Interface substitutions in a minibinder against a type 12 methyltransferase

The target is a protein annotated as methyltransferase type 12, and the sequence used may represent a single domain of it. The binder is a helical minibinder of 79 residues.

Target sequence: MITPDTKDWTWVLRARCPECGFDSRAIESGTVPALLRDNAAAWRSLLAEGEATRPRRRPDAWSTLEYACHVRDACRVYDERLTRMLTEDGPSYPNWDQDRTAEEDRYSEQDPARVATELVQAAERLAAHFERVSGEQWQRTGSRSDGAQFTVDSFARYFIHDPVHHLYDVTGNRAV

Starting binder: MSLLEILFEKFMKLAKKYGIDEEEVKELFEEHKDMVLGAFNEEEFKRYETMNEAEKELFLELLFEVFRLFTKNKRYKIQ

Predicted starting complex, target first:
């Protein structure tokens, strides 16, 4: 389905990412906790480079530090949404404006060591949360205010692409 | 007919259908051939060939949308 002038990133559930190589169709949702923990460890390792992570290499792309802040916050946003999907029937949650958040929270000014700690903690909270999903809970639904619809299963597979893709953004290494 | 030739013809048809600048699509397709082929590995092509006509059309529309997103220099960020 073509939606002119509308950004819709849910295509990752239906096709391989042409940049990072991620294929959500090959991912079992039950493996997402392990993938997320491994990913968070990679981010912690990158952030150990400290102040070297702050400068943007291109003015139109985020730095390693800014992407790490985004991944931390994506974990937090998706953990909150998961809570709603498990406790409410078919919740609708607002679309997230990632660029506005980056500006308002001053990502480029944050401390890399603190961000590493926060990212690992947020990722662990979300991973543990996904581990508690069982049985028919995987089929519980939710929707984003722009119309995107998820089950907890597709939500998990959709989510994990982002931190994987952003490791590609900062390292150039493809997921596959 | 090669996969690139098939995709090019389909993308040009979709550009015309949706009133998208055909010359721009043509130029971007030529510039980004490797990305297009990277998205269509052997496994994707095999799946495509087993689809019925309605499924093929929906998949081509999806691919055209992905092509347009990435050729506009948009960076993926989860919503």
């Amino acid at each position: 389905m073509i939606t002119p002038d509308t950004k819709d990133w849910t295509w990752v559930l239906r096709a391989r990412c042409p940049e990072c190589g991620f294929d959500s169709r090959a991912i079992e949702s039950g493996t997402v906790p392990a993938l997320l923990r491994d990913n968070a460890a990679a981010w912690r390792s990158l952030l150990a480079e400290g102040e070297a992570t702050r400068p943007r290499r291109r003015p139109d792309a985020w730095s390693t530090l800014e992407y790490a802040c985004h991944v931390r916050d994506a974990c937090r946003v998706y953990d909150e949404r998961l809570t709603r999907m498990l406790t409410e029937d078919g919740p609708s949650y607002p679309n997230w404006d990632q660029d506005r958040t980056a500006e308002e929270d001053r990502y480029s000014e944050q401390d890399p060591a603190r961000v590493a700690t926060e990212l690992v903690q947020a990722a662990e909270r979300l991973a543990a949360h996904f581990e508690r999903v069982s049985g028919e809970q995987w089929q519980r639904t939710g929707s984003r205010s722009d119309g995107a619809q998820f089950t907890v299963d597709s939500f998990a597979r959709y989510f994990i692409h982002d931190p994987v893709h952003h490791l590609y953004d900062v390292t150039g290494n493809r997921a596959v | 007919m090669s996969l690139l030739e098939i995709l090019f013809e389909k993308f040009m048809k979709l550009a015309k259908k949706y009133g998208i600048d055909e010359e721009e699509v043509k130029e971007l397709f030529e510039e980004h051939k490797d990305m297009v082929l990277g998205a269509f590995n052997e496994e994707e092509f095999k799946r495509y060939e087993t689809m019925n006509e309605a499924e093929k059309e929906l998949f081509l529309e999806l691919l055209f949308e992905v092509f347009r997103l990435f050729t506009k220099n948009k960076r993926y960020k989860i919503q």

The site has two adjoining parts. The binder's second and fourth helices lie against a largely nonpolar patch formed by target W9, W11 and P18. Its C-terminal tail reaches a region where target Y78, W96, Y158 and F159 sit among polar residues, including Q98, R144, H161 and D162. Nothing here is measured: the structures are predictions, and a computational model's assessment of them supplies every change in binding. Each trial modifies the incumbent, the best design so far, and is compared with it. Substitutions always refer to the binder.

(1) G38->N + A39->I outperforms the starting design in silico. In the second helix, glycine only grazes target R16, whereas asparagine rests on target P18 and hydrogen-bonds to its backbone. Isoleucine keeps alanine's contact with that proline, using a larger nonpolar side chain. Fuller coverage of P18 may explain the gain, though neither substitution is tested alone. Both are carried forward.

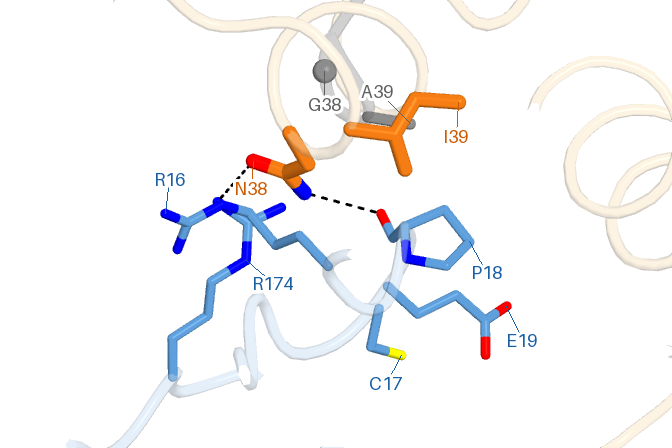
G38->N + A39->I near target R16, P18 and E19, with old side chains gray, new ones orange and target residues blue. Only one of the repeated predictions is pictured each time, with dashes for its possible hydrogen bonds; the text goes by what most predictions agree on, which may be fewer bonds.

(2) L69->T + Q79->N is predicted to be neutral. In the fourth helix, threonine touches target W9 as leucine does. At the C-terminus, asparagine keeps the backbone bonds to target R81 and W96 and hydrogen-bonds to N95, R144 and Y158. However, it gives up packing on W9 and R144, and binder I78 loses W96. These changes may cancel, and the incumbent stays.

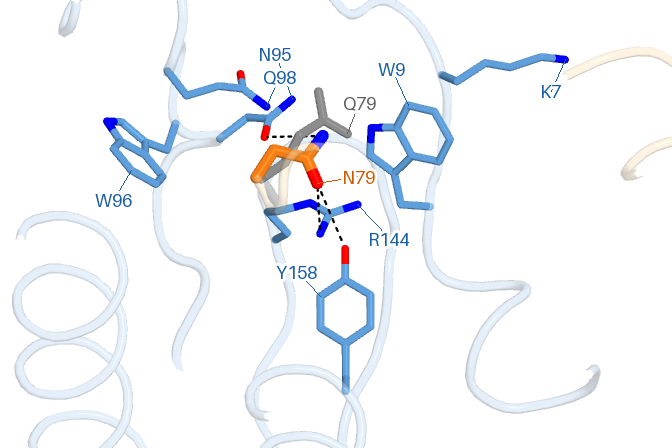
Q79->N beside target W9, N95, W96, R144 and Y158.

(3) For L69->I + I78->A, the predicted effect is negative. Position 69 still meets target W9. In the tail, isoleucine 78 lies against target Y78, W96, Y158, F159 and D162, but alanine packs only on D162, although backbone hydrogen bonding persists. Vacating this aromatic pocket is the likelier cause, and the pair is discarded.

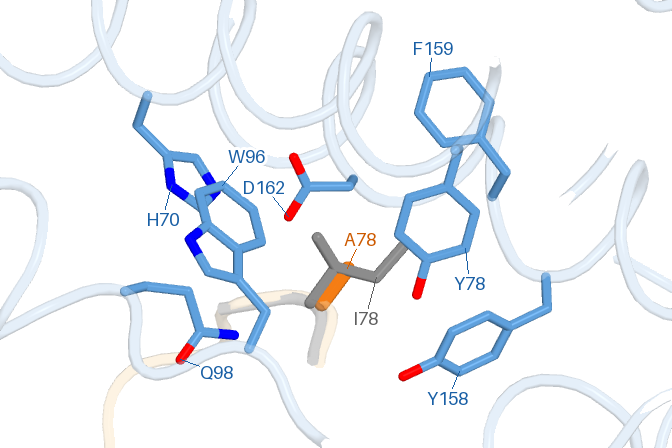
I78->A among target Y78, W96, Y158, F159 and D162.

(4) E43->S + L69->M performs on a par with the incumbent in silico. Serine removes a salt bridge between the third helix and target R16. The long, flexible methionine extends position 69's contacts from target W9 to K7 and W11, while binder R75 gains a salt bridge to target D60. Either these changes offset one another or they matter little. Neither substitution is kept.

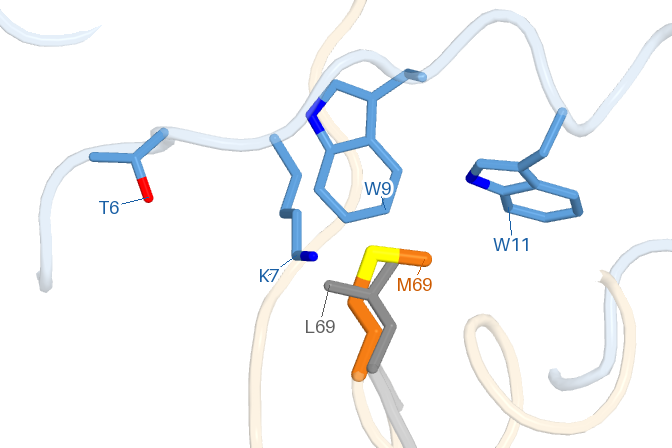
L69->M next to target K7, W9 and W11.

(5) The predicted effect of F70->V + K77->R + Q79->N is negligible. Valine, in the fourth helix, retains target P18 and E19 but loses phenylalanine's contact with W11. Arginine preserves lysine's interactions, including the salt bridge to target D99, and adds a hydrogen bond to the T3 backbone. Asparagine again bonds to target N95, R144 and Y158, but the tail's backbone bond and packing with W96 disappear. New polar contacts seem only to balance the losses, so the incumbent stands.

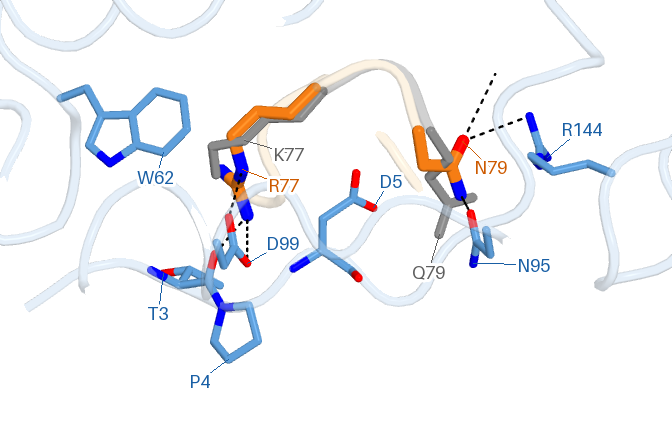
Q79->N and K77->R with target T3, W62, N95, D99 and R144.

(6) V66->I is predicted to make no appreciable difference. Both branched, nonpolar side chains sit against target W11 and P18 from the fourth helix, and the extra carbon finds no new partner. Valine remains.

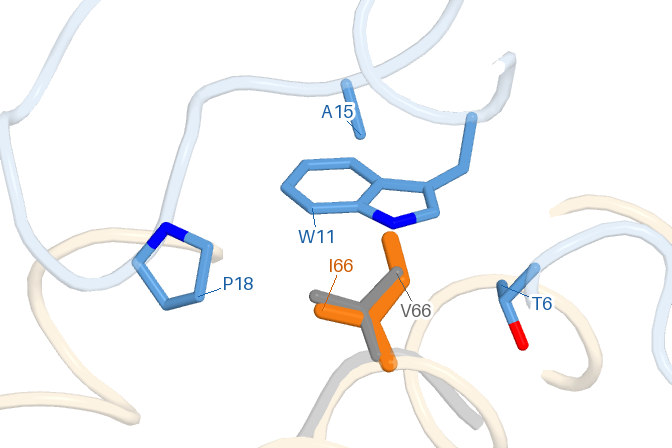
V66->I beside target W11 and P18.

(7) L69->T + F70->I + Y76->H outperforms the incumbent in silico by a wide margin. Threonine now packs on target W11 as well as W9, and hydrogen-bonds to W11. Isoleucine adds W9 to phenylalanine's partners, W11, P18 and E19. In the tail, histidine keeps tyrosine's packing on target W9, H161, D162 and H165, while gaining a hydrogen bond to D162 and a backbone bond to Q98. Binder E65 and N73 also settle onto W11 and W9 respectively, although salt bridges to target R16 and D23 are lost. Smaller side chains plausibly let the helix sit closer to the tryptophans, and imidazole suits a neighboring carboxylate. No substitution can claim the credit alone, and the threonine lacks its W11 contacts in trial 2. All three enter the incumbent.

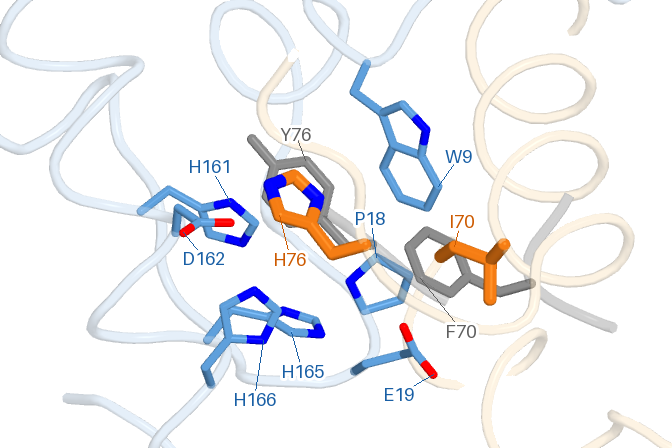
Y76->H and F70->I with target W9, P18, E19, H161, D162 and H165.

(8) Q79->N alone is predicted to be strongly deleterious. The incumbent's glutamine packs on target R144 and makes backbone bonds to R81 and W96. With the shorter amide, the binder cannot be placed reliably, so there are no contacts to explain the loss. Its tolerance in trials 2 and 5 suggests that the effect depends on the surrounding sequence. Glutamine is retained.

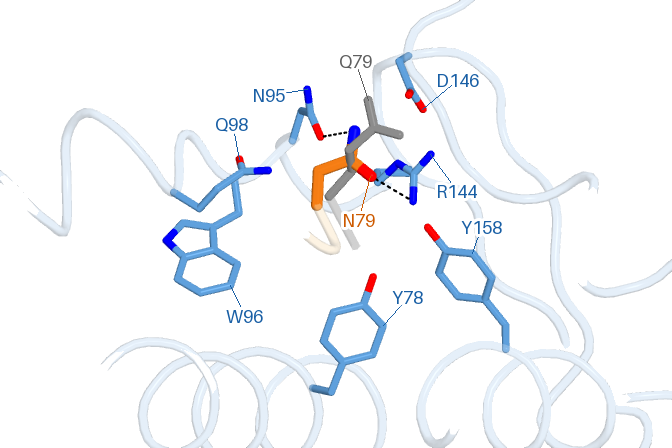
Q79->N near target N95, W96, R144 and Y158.

(9) E44->D + I70->L underperforms badly in silico. Aspartate forfeits only a marginal contact between the third helix and target R25, and leucine touches the same target residues as isoleucine: W9, W11, P18 and E19. The contacts do not account for so large a drop. Different branching could alter the fit at position 70, but its effect is not isolated. The pair is rejected.

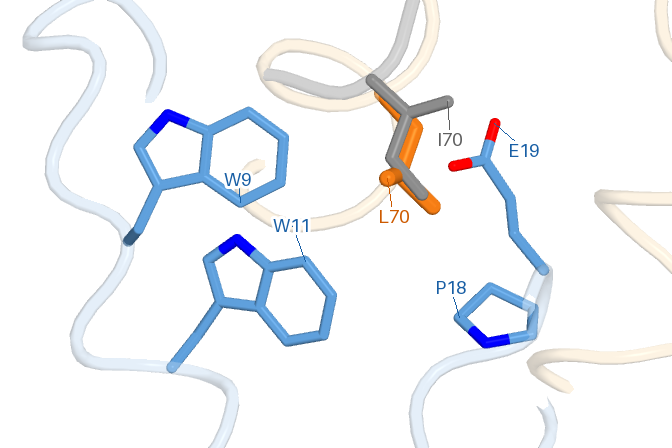
I70->L against target W9, W11, P18 and E19.

(10) With E65->D, the predicted effect is sharply negative. From the fourth helix, glutamate lies along target W11 and forms a salt bridge with R14. Aspartate does neither and merely brushes target T3, while binder T69 loses both its packing and its hydrogen bond with W11. Since the charge is unchanged, side-chain reach appears to matter here. Glutamate stays.

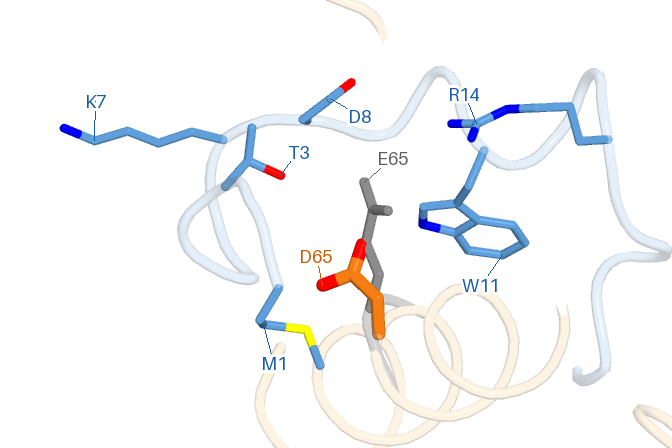
E65->D near target T3, D8, W11 and R14.

(11) I70->F + K77->R + Q79->N greatly underperforms the incumbent in silico. Phenylalanine keeps isoleucine's partners, arginine trades target W9 for W62 and a salt bridge to D99, and asparagine hydrogen-bonds to target N95, R144 and Y158. Meanwhile, binder E65 and T69 both lose target W11. The bulky ring may hold the helix away from that tryptophan, although Q79->N is already damaging alone in this background. The added polar contacts do not compensate, and nothing is adopted.

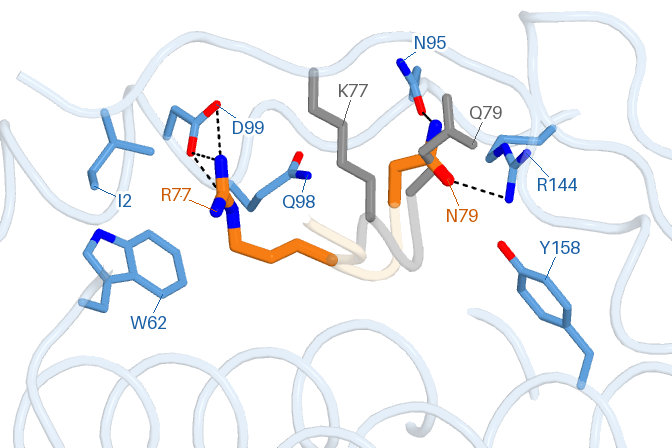
Q79->N and K77->R among target W62, N95, Q98, D99, R144 and Y158.

(12) F64->M + I70->V + I78->M is predicted to be highly deleterious, and no dependable bound arrangement emerges. In the incumbent, F64 has no consistent target contact, I70 spans the patch around target W9, W11 and P18, and I78 fills the aromatic pocket. Shrinking one isoleucine and replacing the other with a flexible, unbranched chain may loosen both parts of the interface, but the effects cannot be separated. The incumbent is unchanged.

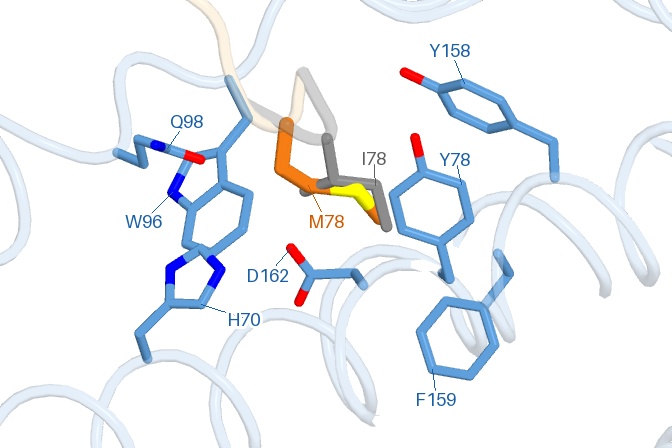
I78->M with target Y78, W96, Y158, F159 and D162.

(13) The predicted effect of N73->L + I78->G + Q79->A is strongly negative, and the binder's placement is again uncertain. The substitutions replace a polar residue resting on target W9, remove the side chain from the aromatic pocket, and truncate the glutamine lying against target R144. A tail with too little to anchor it is a reasonable inference, consistent with trial 3. The variant is set aside.

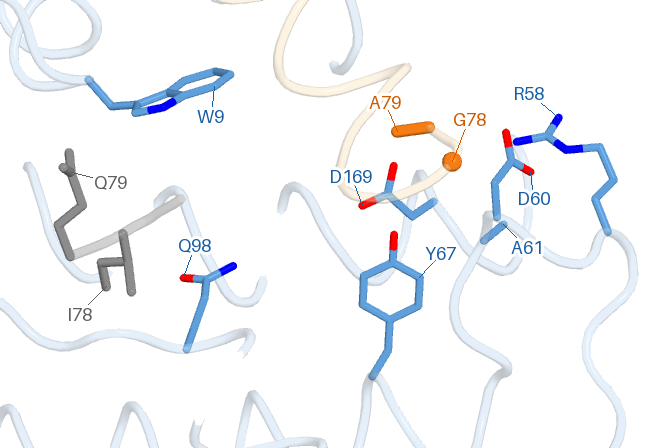
I78->G + Q79->A overlaid on the incumbent's pose, with target W9, D60, A61, Y67 and Q98.

(14) N41->T is predicted to be beneficial. In the loop after the second helix, asparagine scarcely reaches target R16, whereas threonine packs against it, and the backbone of binder I39 gains a hydrogen bond to the same arginine. The branched side chain may steady the loop while offering R16 some nonpolar surface. The substitution is carried forward.

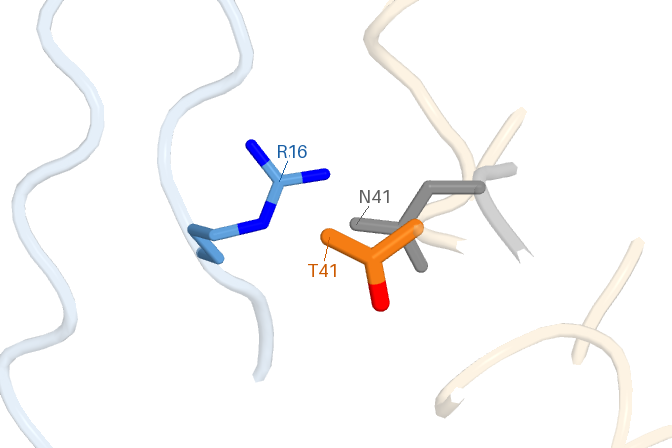
N41->T beside target R16.

(15) N73->G underperforms markedly in silico. At the start of the tail, asparagine hydrogen-bonds to the backbone of target T6 and packs on W9, while glycine holds no stable contact. Farther away, binder N38 loses its bond to target P18, and I39 and T41 lose R16. Binder R75 also comes near the like-charged target R58. A missing side chain and a more flexible backbone probably shift the whole binder, so asparagine is kept.

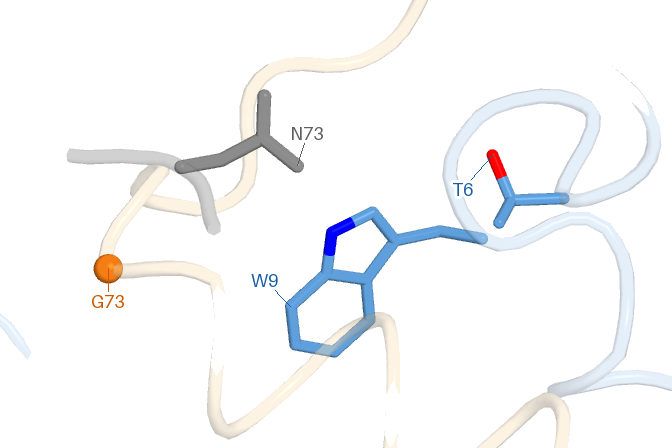
N73->G near target T6 and W9.

The best design overall is that of trial 14, carrying G38->N + A39->I + N41->T + L69->T + F70->I + Y76->H. It far outperforms the starting design in silico, and its interface is predicted with confidence.

Final binder: MSLLEILFEKFMKLAKKYGIDEEEVKELFEEHKDMVLNIFTEEEFKRYETMNEAEKELFLELLFEVFRTITKNKRHKIQ

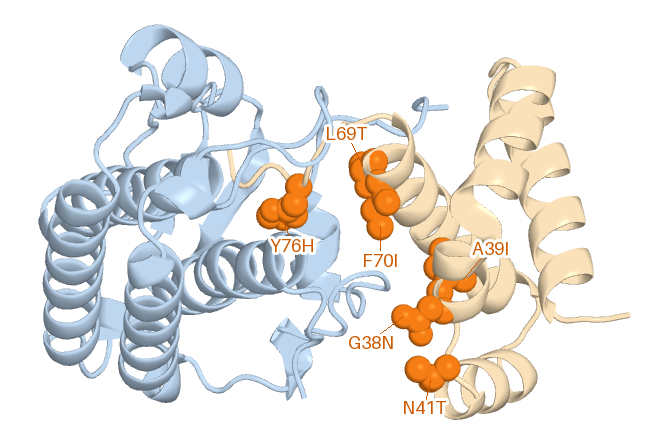
The final complex, with the target pale blue, the binder pale orange and side chains that differ from the start shown as orange spheres.

For this target, the predictions favor a fourth helix fitted closely to target W9, W11 and P18, with a long acidic side chain at binder position 65, valine or isoleucine at 66, and threonine at 69 together with isoleucine at 70. Around target R16 and P18, they favor asparagine at 38 paired with isoleucine at 39, and threonine at 41. In the tail, the preferred residues are asparagine at 73 against target T6 and W9, histidine at 76 beside target D162, isoleucine at 78 in the aromatic pocket, and glutamine at 79 against target R144. The predictions argue against shortening E65 or Q79 in this setting, placing glycine at 73, or leaving the pocket empty. Even conservative replacements of I70 or I78 warrant caution, though they are tested only in combination, and extra polar contacts do not by themselves improve predicted binding.